A helical minibinder against peptide deformylase

A cysteine sits in a loop at the active site of peptide deformylase, where it helps hold the metal used to strip formyl groups from new proteins. The target here is the Candidatus Uhrbacteria enzyme, or possibly one domain of it. All structures and binding outcomes below come from computation, not measurement.

Target sequence: MILPIVTIPAALLRQQTKPLTKQELARKETQQLIDDMLETMPASHGIGLAAPQVNHSVRLTVIATDRKPLVVVNARIMQTSKDMENDEEGCLSIPGVYGTIPRHARIRVTFLDRKGKKITLRAQGLLARVFQHEIDHLDGILFVDRTNKFSTPITEEQRRTFVAHKNHNS

Starting design: MSTIERIAELYEELIQLRDELNSLDSKERFRLKNKKKDLAAELFRELFKLLANEEEIENLSKSERKVFRKAFKFVARFLFI

Co-folded model of the target and the binder:
């Protein structure tokens, strides 16, 4: 099923998610959510999608790659490079807004796959950027928090939506 | 024509169009920018056909995977994260 995308200023986007237990991950409802997110991501023209963006406050994201999509459960960044890369980002939950965001060039991340198997992955370039963006969503952080360099003029109303509910999980 | 063959075709057309834009007057540049936008949108749709089909992605040849990666990287700056 293609799920509706949650947009700012929805409060759920600013909540810190709860990790899934292996029992919760194994539930039919969770496996169905994973399948729905894997369908929703490309249908929405995204290369990443976090569960809060589809109205679920769980520590789950899906990521498109130049290979099979990744299902990423309970992600944690273990190490980051010192060197940073600036590049443009947009977000399904902040329509019409793009900005230039510094991200760590390389990361080491640990997570569970959809079967509960522990994965440790070194990511660089675009994949590293997508992981950092999606993990921010799981912590209630939006890309507009990390930049003041936007590609289009930002209205005062948009700026108010950027900060709405921000201190709820900070 | 396969989805990966269409992707390769669109990618090459977009690269050629990007190169042409630098050499034209303002009126002709406007027309080519609109064509570029339309081609980028079509490339985006074709990439997502493959992204929606995990088995097809896994079965790409080495040369096809190179094409997919180039197109994916090129259009990724227009994609949502």
């Amino acid at each position: 099923m293609i799920l509706p995308i949650v947009t700012i200023p929805a409060a759920l986007l600013r909540q810190q998610t709860k990790p899934l237990t292996k029992q919760e991950l194994a539930r039919k409802e969770t496996q169905q959510l994973i399948d729905d997110m894997l369908e929703t991501m490309p249908a929405s023209h995204g290369i990443g999608l976090a569960a809060p963006q589809v109205n679920h406050s769980v520590r789950l994201t899906v990521i498109a790659t130049d290979r099979k999509p990744l299902v990423v459960v309970n992600a944690r960044i273990m190490q980051t490079s010192k060197d940073m890369e600036n590049d443009e980002e947009g977000c399904l939950s902040i329509p019409g807004v793009y900005g230039t965001i510094p991200r760590h060039a390389r990361i080491r991340v640990t997570f569970l796959d959809r079967k509960g198997k522990k994965i440790t992955l070194r990511a660089q370039g675009l994949l590293a950027r997508v992981f950092q963006h999606e993990i921010d969503h799981l912590d209630g952080i939006l890309f507009v928090d990390r930049t003041n360099k936007f590609s289009t003029p930002i209205t005062e109303e948009q700026r108010r939506t950027f900060v709405a509910h921000k201190n709820h999980n900070s | 024509m396969s989805t990966i063959e269409r992707i390769a075709e669109l990618y090459e057309e977009l690269i050629q169009l990007r190169d042409e834009l630098n050499s034209l007057d303002s009126k002709e540049r406007f027309r080519l920018k609109n064509k570029k936008k339309d081609l980028a949108a079509e490339l985006f749709r074709e990439l997502f056909k493959l992204l929606a089909n995990e088995e097809e992605i896994e079965n790409l040849s080495k040369s096809e995977r190179k094409v997919f990666r180039k197109a994916f990287k090129f259009v990724a700056r227009f994609l949502f994260i």

The 81-residue binder lays its second, third and fourth helices against the target, and its tail reaches that cysteine, Cys91. Each candidate mutates the working design, the best binder so far, and is compared with it. Mutated residues are always the binder's, and the partners they touch are the target's.

Phe44Leu replaces a second-helix ring that rests against target His45. Judged against the working design, it confers diminished predicted binding and is dropped. Leucine makes no lasting contact, suggesting that an aromatic ring reaches the histidine better.

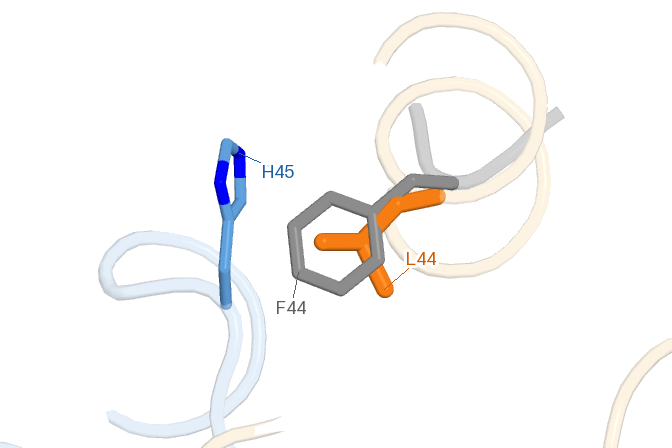
Phe44Leu beside target His45, with the old side chain gray, the new one orange and target residues blue. Throughout, dashed lines are the polar contacts of just the one model drawn; the text counts only contacts that most of the models share.

Glu58Tyr and Ile81Asn come together. Glu58 touches Lys68, while the terminal Ile81 nestles among Ile47, Glu89, Arg129, Val130 and His133, its backbone hydrogen-bonded to Gly90. Computationally, this candidate binds less favorably and is set aside. The pose shifts, Tyr58 finds no steady partner, and Asn81 hydrogen-bonds to Glu88 and Tyr98 instead. A small polar side chain may suit the original pocket poorly, though either mutation could be responsible.

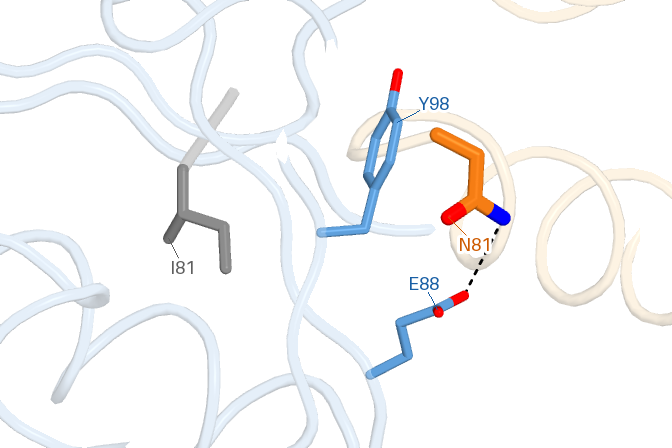
Ile81Asn with target Glu88 and Tyr98, the old binder laid onto the new pose.

Phe72Tyr adds a hydroxyl to a fourth-helix ring lying against Ile47, Ala64, Thr65 and Leu126. The mutant looks like a step backward in the model and is discarded. Tyrosine hydrogen-bonds to the Ala64 backbone but loses the packing, probably because accommodating the hydroxyl displaces the ring.

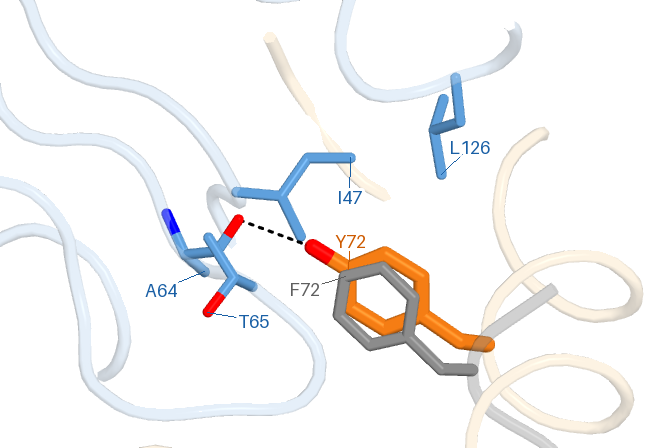
Phe72Tyr with target Ile47, Ala64, Thr65 and Leu126.

Ile57Arg changes a third-helix contact with Arg67, and Phe80Pro removes a tail ring touching Gly90, Cys91, Leu92 and Tyr98. The pair confers improved predicted binding and becomes the working design. Arg57 only grazes Arg67 and Lys68. Pro80 retains Cys91, Leu92 and a backbone hydrogen bond to Ile47. Proline may stiffen the tail in its bound shape, but neither mutation is tested alone.

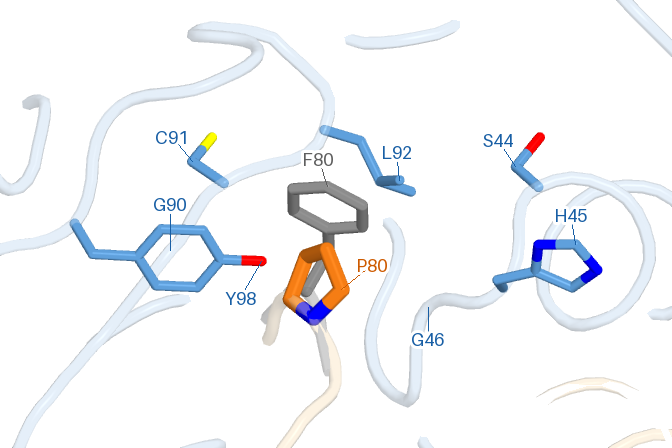
Phe80Pro with target Gly90, Cys91, Leu92 and Tyr98.

Ile81Tyr puts a ring into the pocket around Ile47, Val130 and His133. Computationally, it binds comparably, so isoleucine stays. Tyrosine preserves the old contacts and adds Gly48 and a hydrogen bond from its backbone to His133. The pocket apparently accepts more bulk without rewarding it.

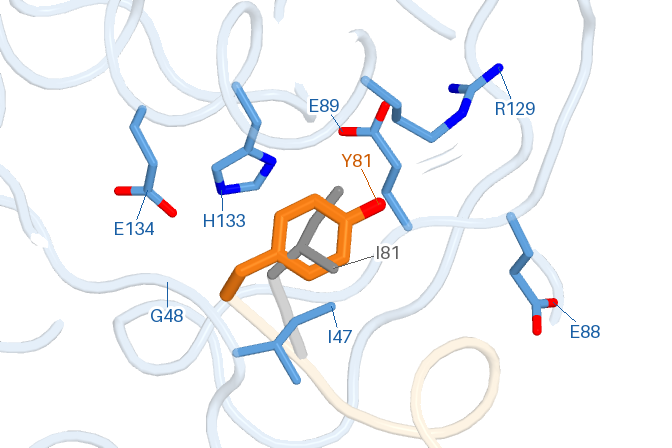
Ile81Tyr with target Ile47, Gly48, Glu89, Arg129 and His133.

Phe68His, Arg69Gln and Phe72Asn alter the fourth helix, where all three old residues touch Asp66 and Phe72 also meets Ala64 and Thr65. The prediction is a large step backward, and the candidate is dropped. It cannot be placed reliably on the target. Making this face more polar plausibly removes needed packing, though the individual effects are unknown.

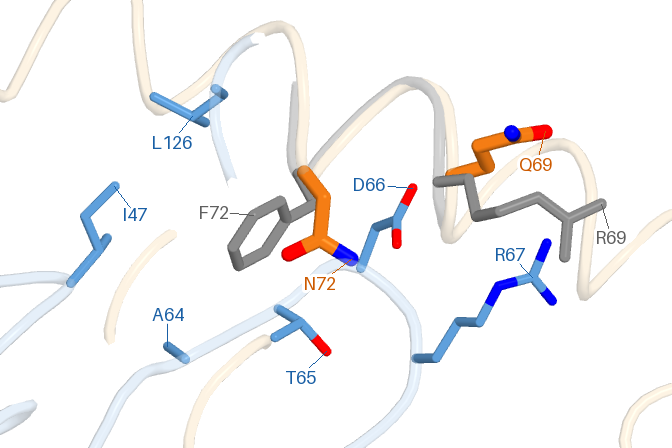
Phe72Asn and Arg69Gln near target Ala64, Thr65, Asp66 and Arg67, the variant laid onto the earlier design's pose.

Ala41His enlarges a small second-helix residue touching His45. Judged against the working design, it improves predicted binding and is carried forward. His41 keeps that contact and adds a hydrogen bond. The likely reason is that an imidazole can both lie against the target's histidine and serve as its polar partner.

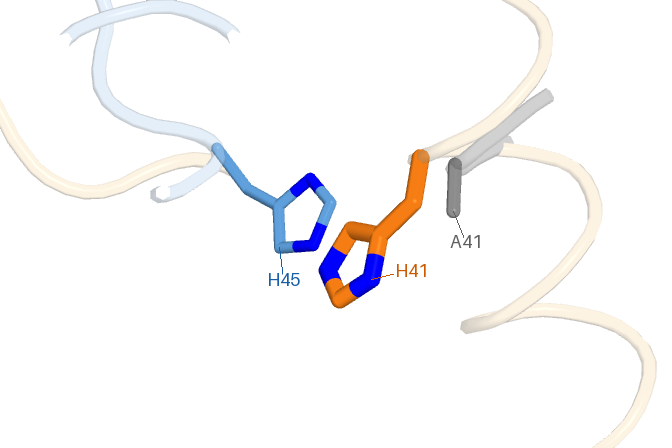
Ala41His beside target His45.

Leu51Ile reshapes a second-helix side chain contacting Ala64, Thr65, Arg67, Lys68 and Pro69. The computed binding is comparable, and leucine remains. Isoleucine touches only Thr65 and Pro69, but binder Phe72 and Ala76 now reach target Ile47, which may compensate.

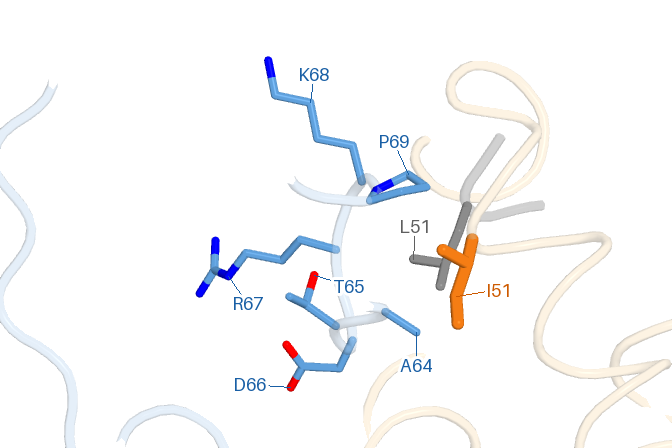
Leu51Ile with the target stretch from Ala64 to Pro69.

His41Ser shortens the partner of His45, while Pro80Trp enlarges the residue against Cys91 and Leu92. In the model this looks like a major setback, and it is rejected. Serine keeps a hydrogen bond to His45 but loses the packing. Tryptophan spreads to His45, Gly90 and Tyr98, while binder Phe44 and Leu51 lose contacts. Its bulk may unseat the second helix, although the serine could also be costly.

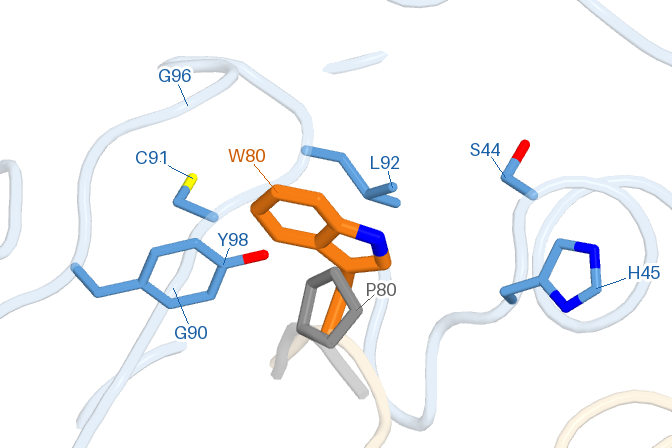
Pro80Trp with target His45, Gly90, Cys91, Leu92 and Tyr98.

Phe44Tyr, Leu51Ile and Arg69Lys arrive together. Phe44 now touches Pro42, His45, Gly46, Ile47 and Ala64, Leu51 lies along the loop from Ala64 to Pro69, and Arg69 meets Asp66 and Arg67. The combination confers improved predicted binding and becomes the working design. Tyr44 keeps most of its packing and hydrogen-bonds to the Gly46 backbone. Ile51 retains only Pro69, and Lys69 touches Asp66, still near the like-charged Arg67. The new hydrogen bond is a plausible contributor, since Leu51Ile alone made little difference, but its effect cannot be separated from the lysine's.

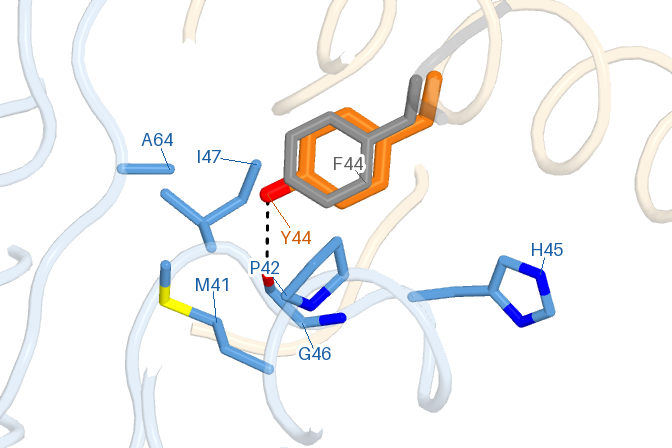
Phe44Tyr with target Pro42, His45, Gly46, Ile47 and Ala64.

Glu12Lys changes a first-helix residue with no steady partner, Arg45Asp one that brushes target His45, and Ile81Tyr the occupant of the terminal pocket. Computationally, the candidate binds comparably and is not kept. Lys12 remains uninvolved, Asp45 hydrogen-bonds to His45, and Tyr81 reproduces isoleucine's contacts. Binder Phe48 and Phe72 lose some packing, perhaps offsetting the new bond.

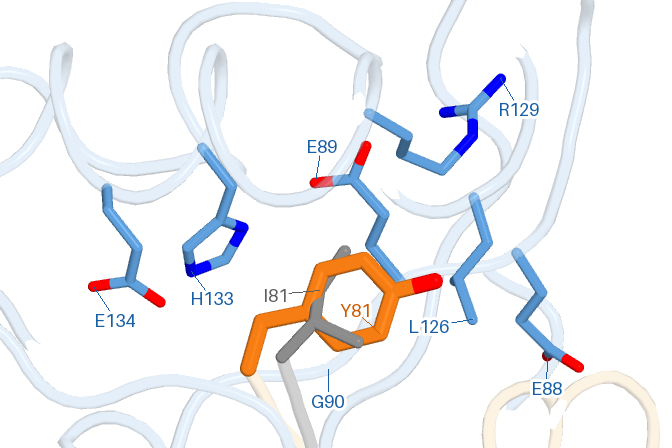
Ile81Tyr with target Glu89, Gly90, Arg129 and His133.

Phe72Met puts a flexible chain in place of the ring against Ile47, Ala64, Thr65 and Asp66. It looks like a steep loss in predicted binding and is dropped. Methionine merely skims Ile47, Thr65 and Leu126, and binder His41 loses its hydrogen bond. Hydrophobicity alone seems insufficient here.

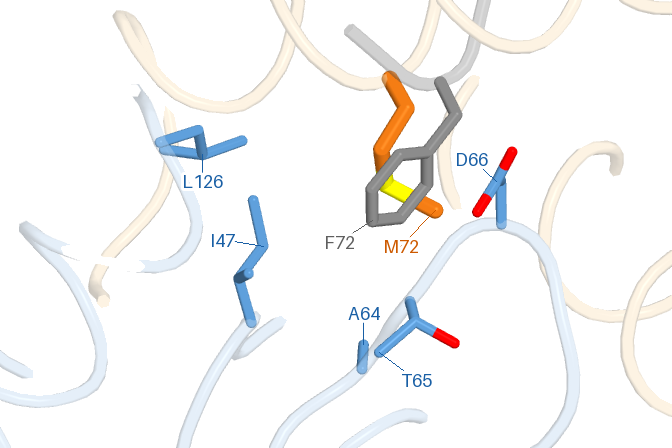
Phe72Met with target Ile47, Ala64, Thr65, Asp66 and Leu126.

Arg45Trp replaces the light contact with His45, and Ile51Met lengthens the residue against Pro69. Together they confer no appreciable change in predicted binding, so the working design stands. Trp45 meets Pro42, and Met51 extends to Ala64, Thr65 and Lys68. The contacts do not explain why this extra packing brings no gain.

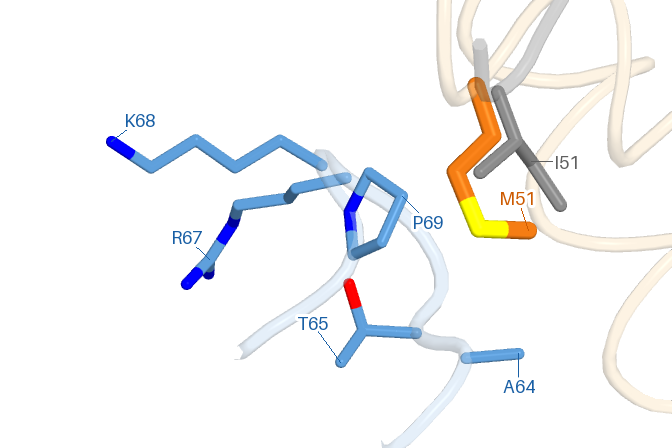
Ile51Met with target Ala64, Thr65, Lys68 and Pro69.

Phe68Asn, Phe72Leu and Ile81Thr shrink the two rings beside Asp66 and the terminal residue among Ile47, Arg129 and Val130. The computed binding is far less favorable, and the candidate is discarded. Asn68 disengages, and Leu72 keeps only Thr65 and Asp66. Thr81 adds hydrogen bonds but gives up Ile47 and Arg129. Lost nonpolar packing probably outweighs the polar gains.

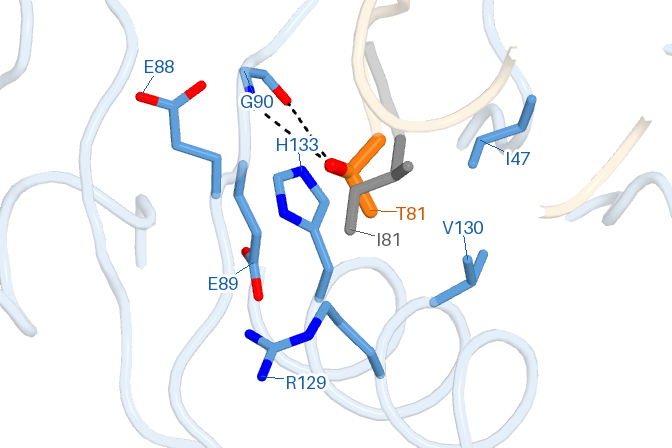
Ile81Thr with target Ile47, Glu89, Gly90, Arg129, Val130 and His133.

Phe72Tyr, Leu79Phe and Ile81Glu change three residues that all touch Ile47. The model shows a large step backward, and none is retained. Tyr72 hydrogen-bonds to the Thr65 backbone but leaves Ile47 and Ala64, and Phe79 turns to His45. Glu81 stays in the pocket, its charge close to Glu89. Repulsion there may compound the cost already seen for tyrosine alone.

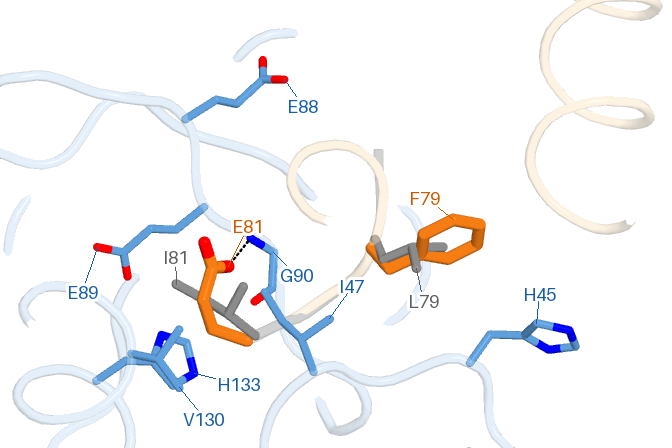
Ile81Glu and Leu79Phe with target His45, Ile47, Glu89, Val130 and His133.

Ala52Tyr enlarges a second-helix residue with no lasting target contact. Judged against the working design, it leaves predicted binding about the same and is not adopted. Tyrosine reaches Pro69 and hydrogen-bonds to the Leu38 backbone, but binder Phe48, Phe72 and Ala76 each shed packing, suggesting an even trade.

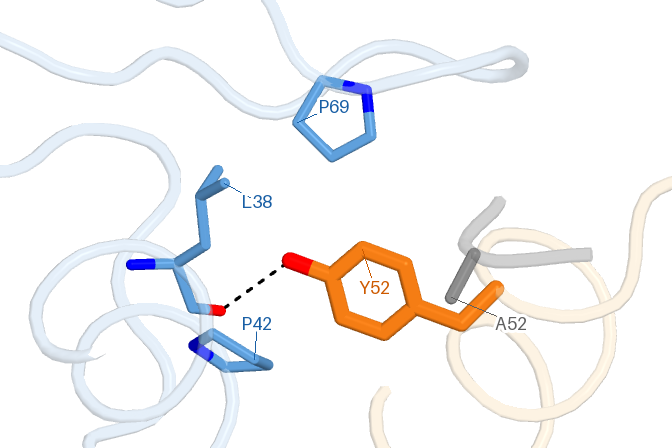
Ala52Tyr with target Leu38, Pro42 and Pro69.

Phe72Leu, now on its own, removes the ring from Ile47, Ala64, Thr65 and Asp66. Computationally, it binds far less favorably and is rejected. Leucine touches only Thr65. This mutation could therefore account for much of the earlier loss with Phe68Asn and Ile81Thr, and the site appears to need a broad, flat, nonpolar side chain.

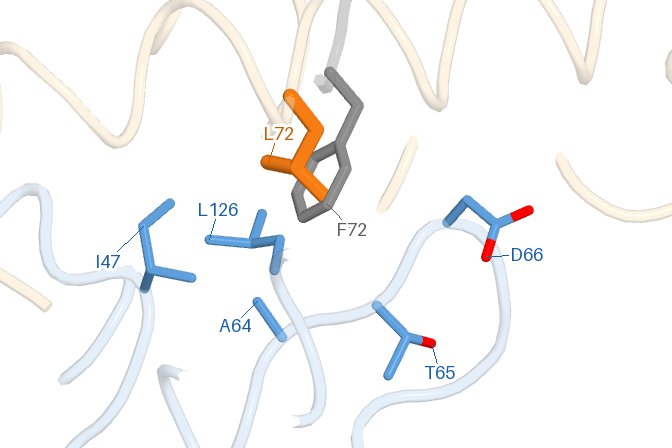
Phe72Leu with target Ile47, Ala64, Thr65, Asp66 and Leu126.

Leu79Ile moves the branch point of a tail residue resting against Ile47. The mutant looks like a step backward in the prediction, so leucine stays. Isoleucine still touches Ile47, but binder His41 loses its hydrogen bond and binder Phe48 loses Met41 and Pro69. Branching nearer the backbone may subtly reposition the binder.

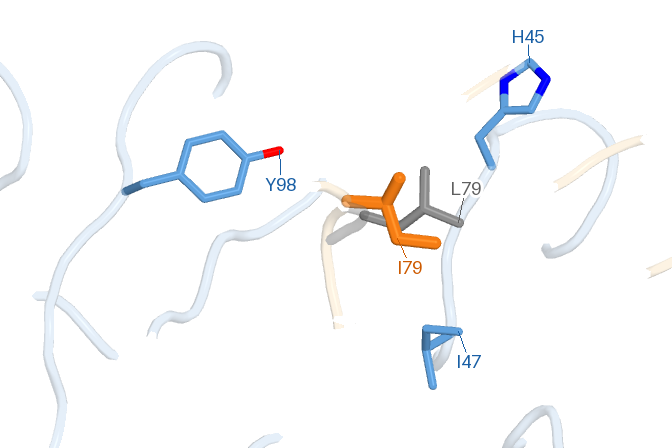
Leu79Ile with target His45, Ile47 and Tyr98.

The best design overall is the one established by Phe44Tyr, Leu51Ile and Arg69Lys, which also carries Ile57Arg, Phe80Pro and Ala41His. It is predicted to bind far better than the start, with a confidently modelled interface.

Final design: MSTIERIAELYEELIQLRDELNSLDSKERFRLKNKKKDLAHELYRELFKLIANEEERENLSKSERKVFKKAFKFVARFLPI

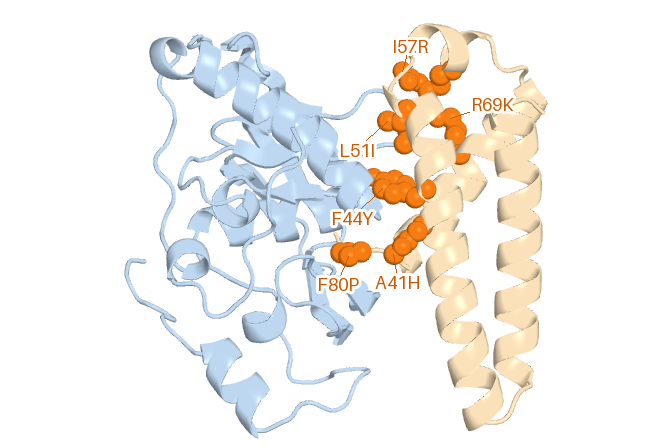
The final complex, with the target pale blue, the binder pale orange and side chains that differ from the start as orange spheres.

The predictions favor a binder that surrounds target Ile47 with nonpolar side chains and engages the loops on either side. Binder position 72 is the most demanding of those tested: it wants phenylalanine, and tyrosine, methionine and leucine all fall short. On the second helix, the models favor histidine at 41 for target His45 and an aromatic ring at 44, where tyrosine can also hydrogen-bond to the target's Gly46 backbone. Binder Phe48 covers target Met41, Pro42 and Pro69, while position 51 tolerates several aliphatic side chains.

In the tail, the predictions favor leucine at 79, proline at 80 (tested only in combination), and isoleucine or tyrosine at 81, with backbone hydrogen bonds to target Ile47 and Gly90. Tryptophan at 80 and small polar or acidic residues at 81 appear only in weaker combinations and are best treated with caution. Above all, the predictions argue against giving up well-fitted packing for an extra hydrogen bond.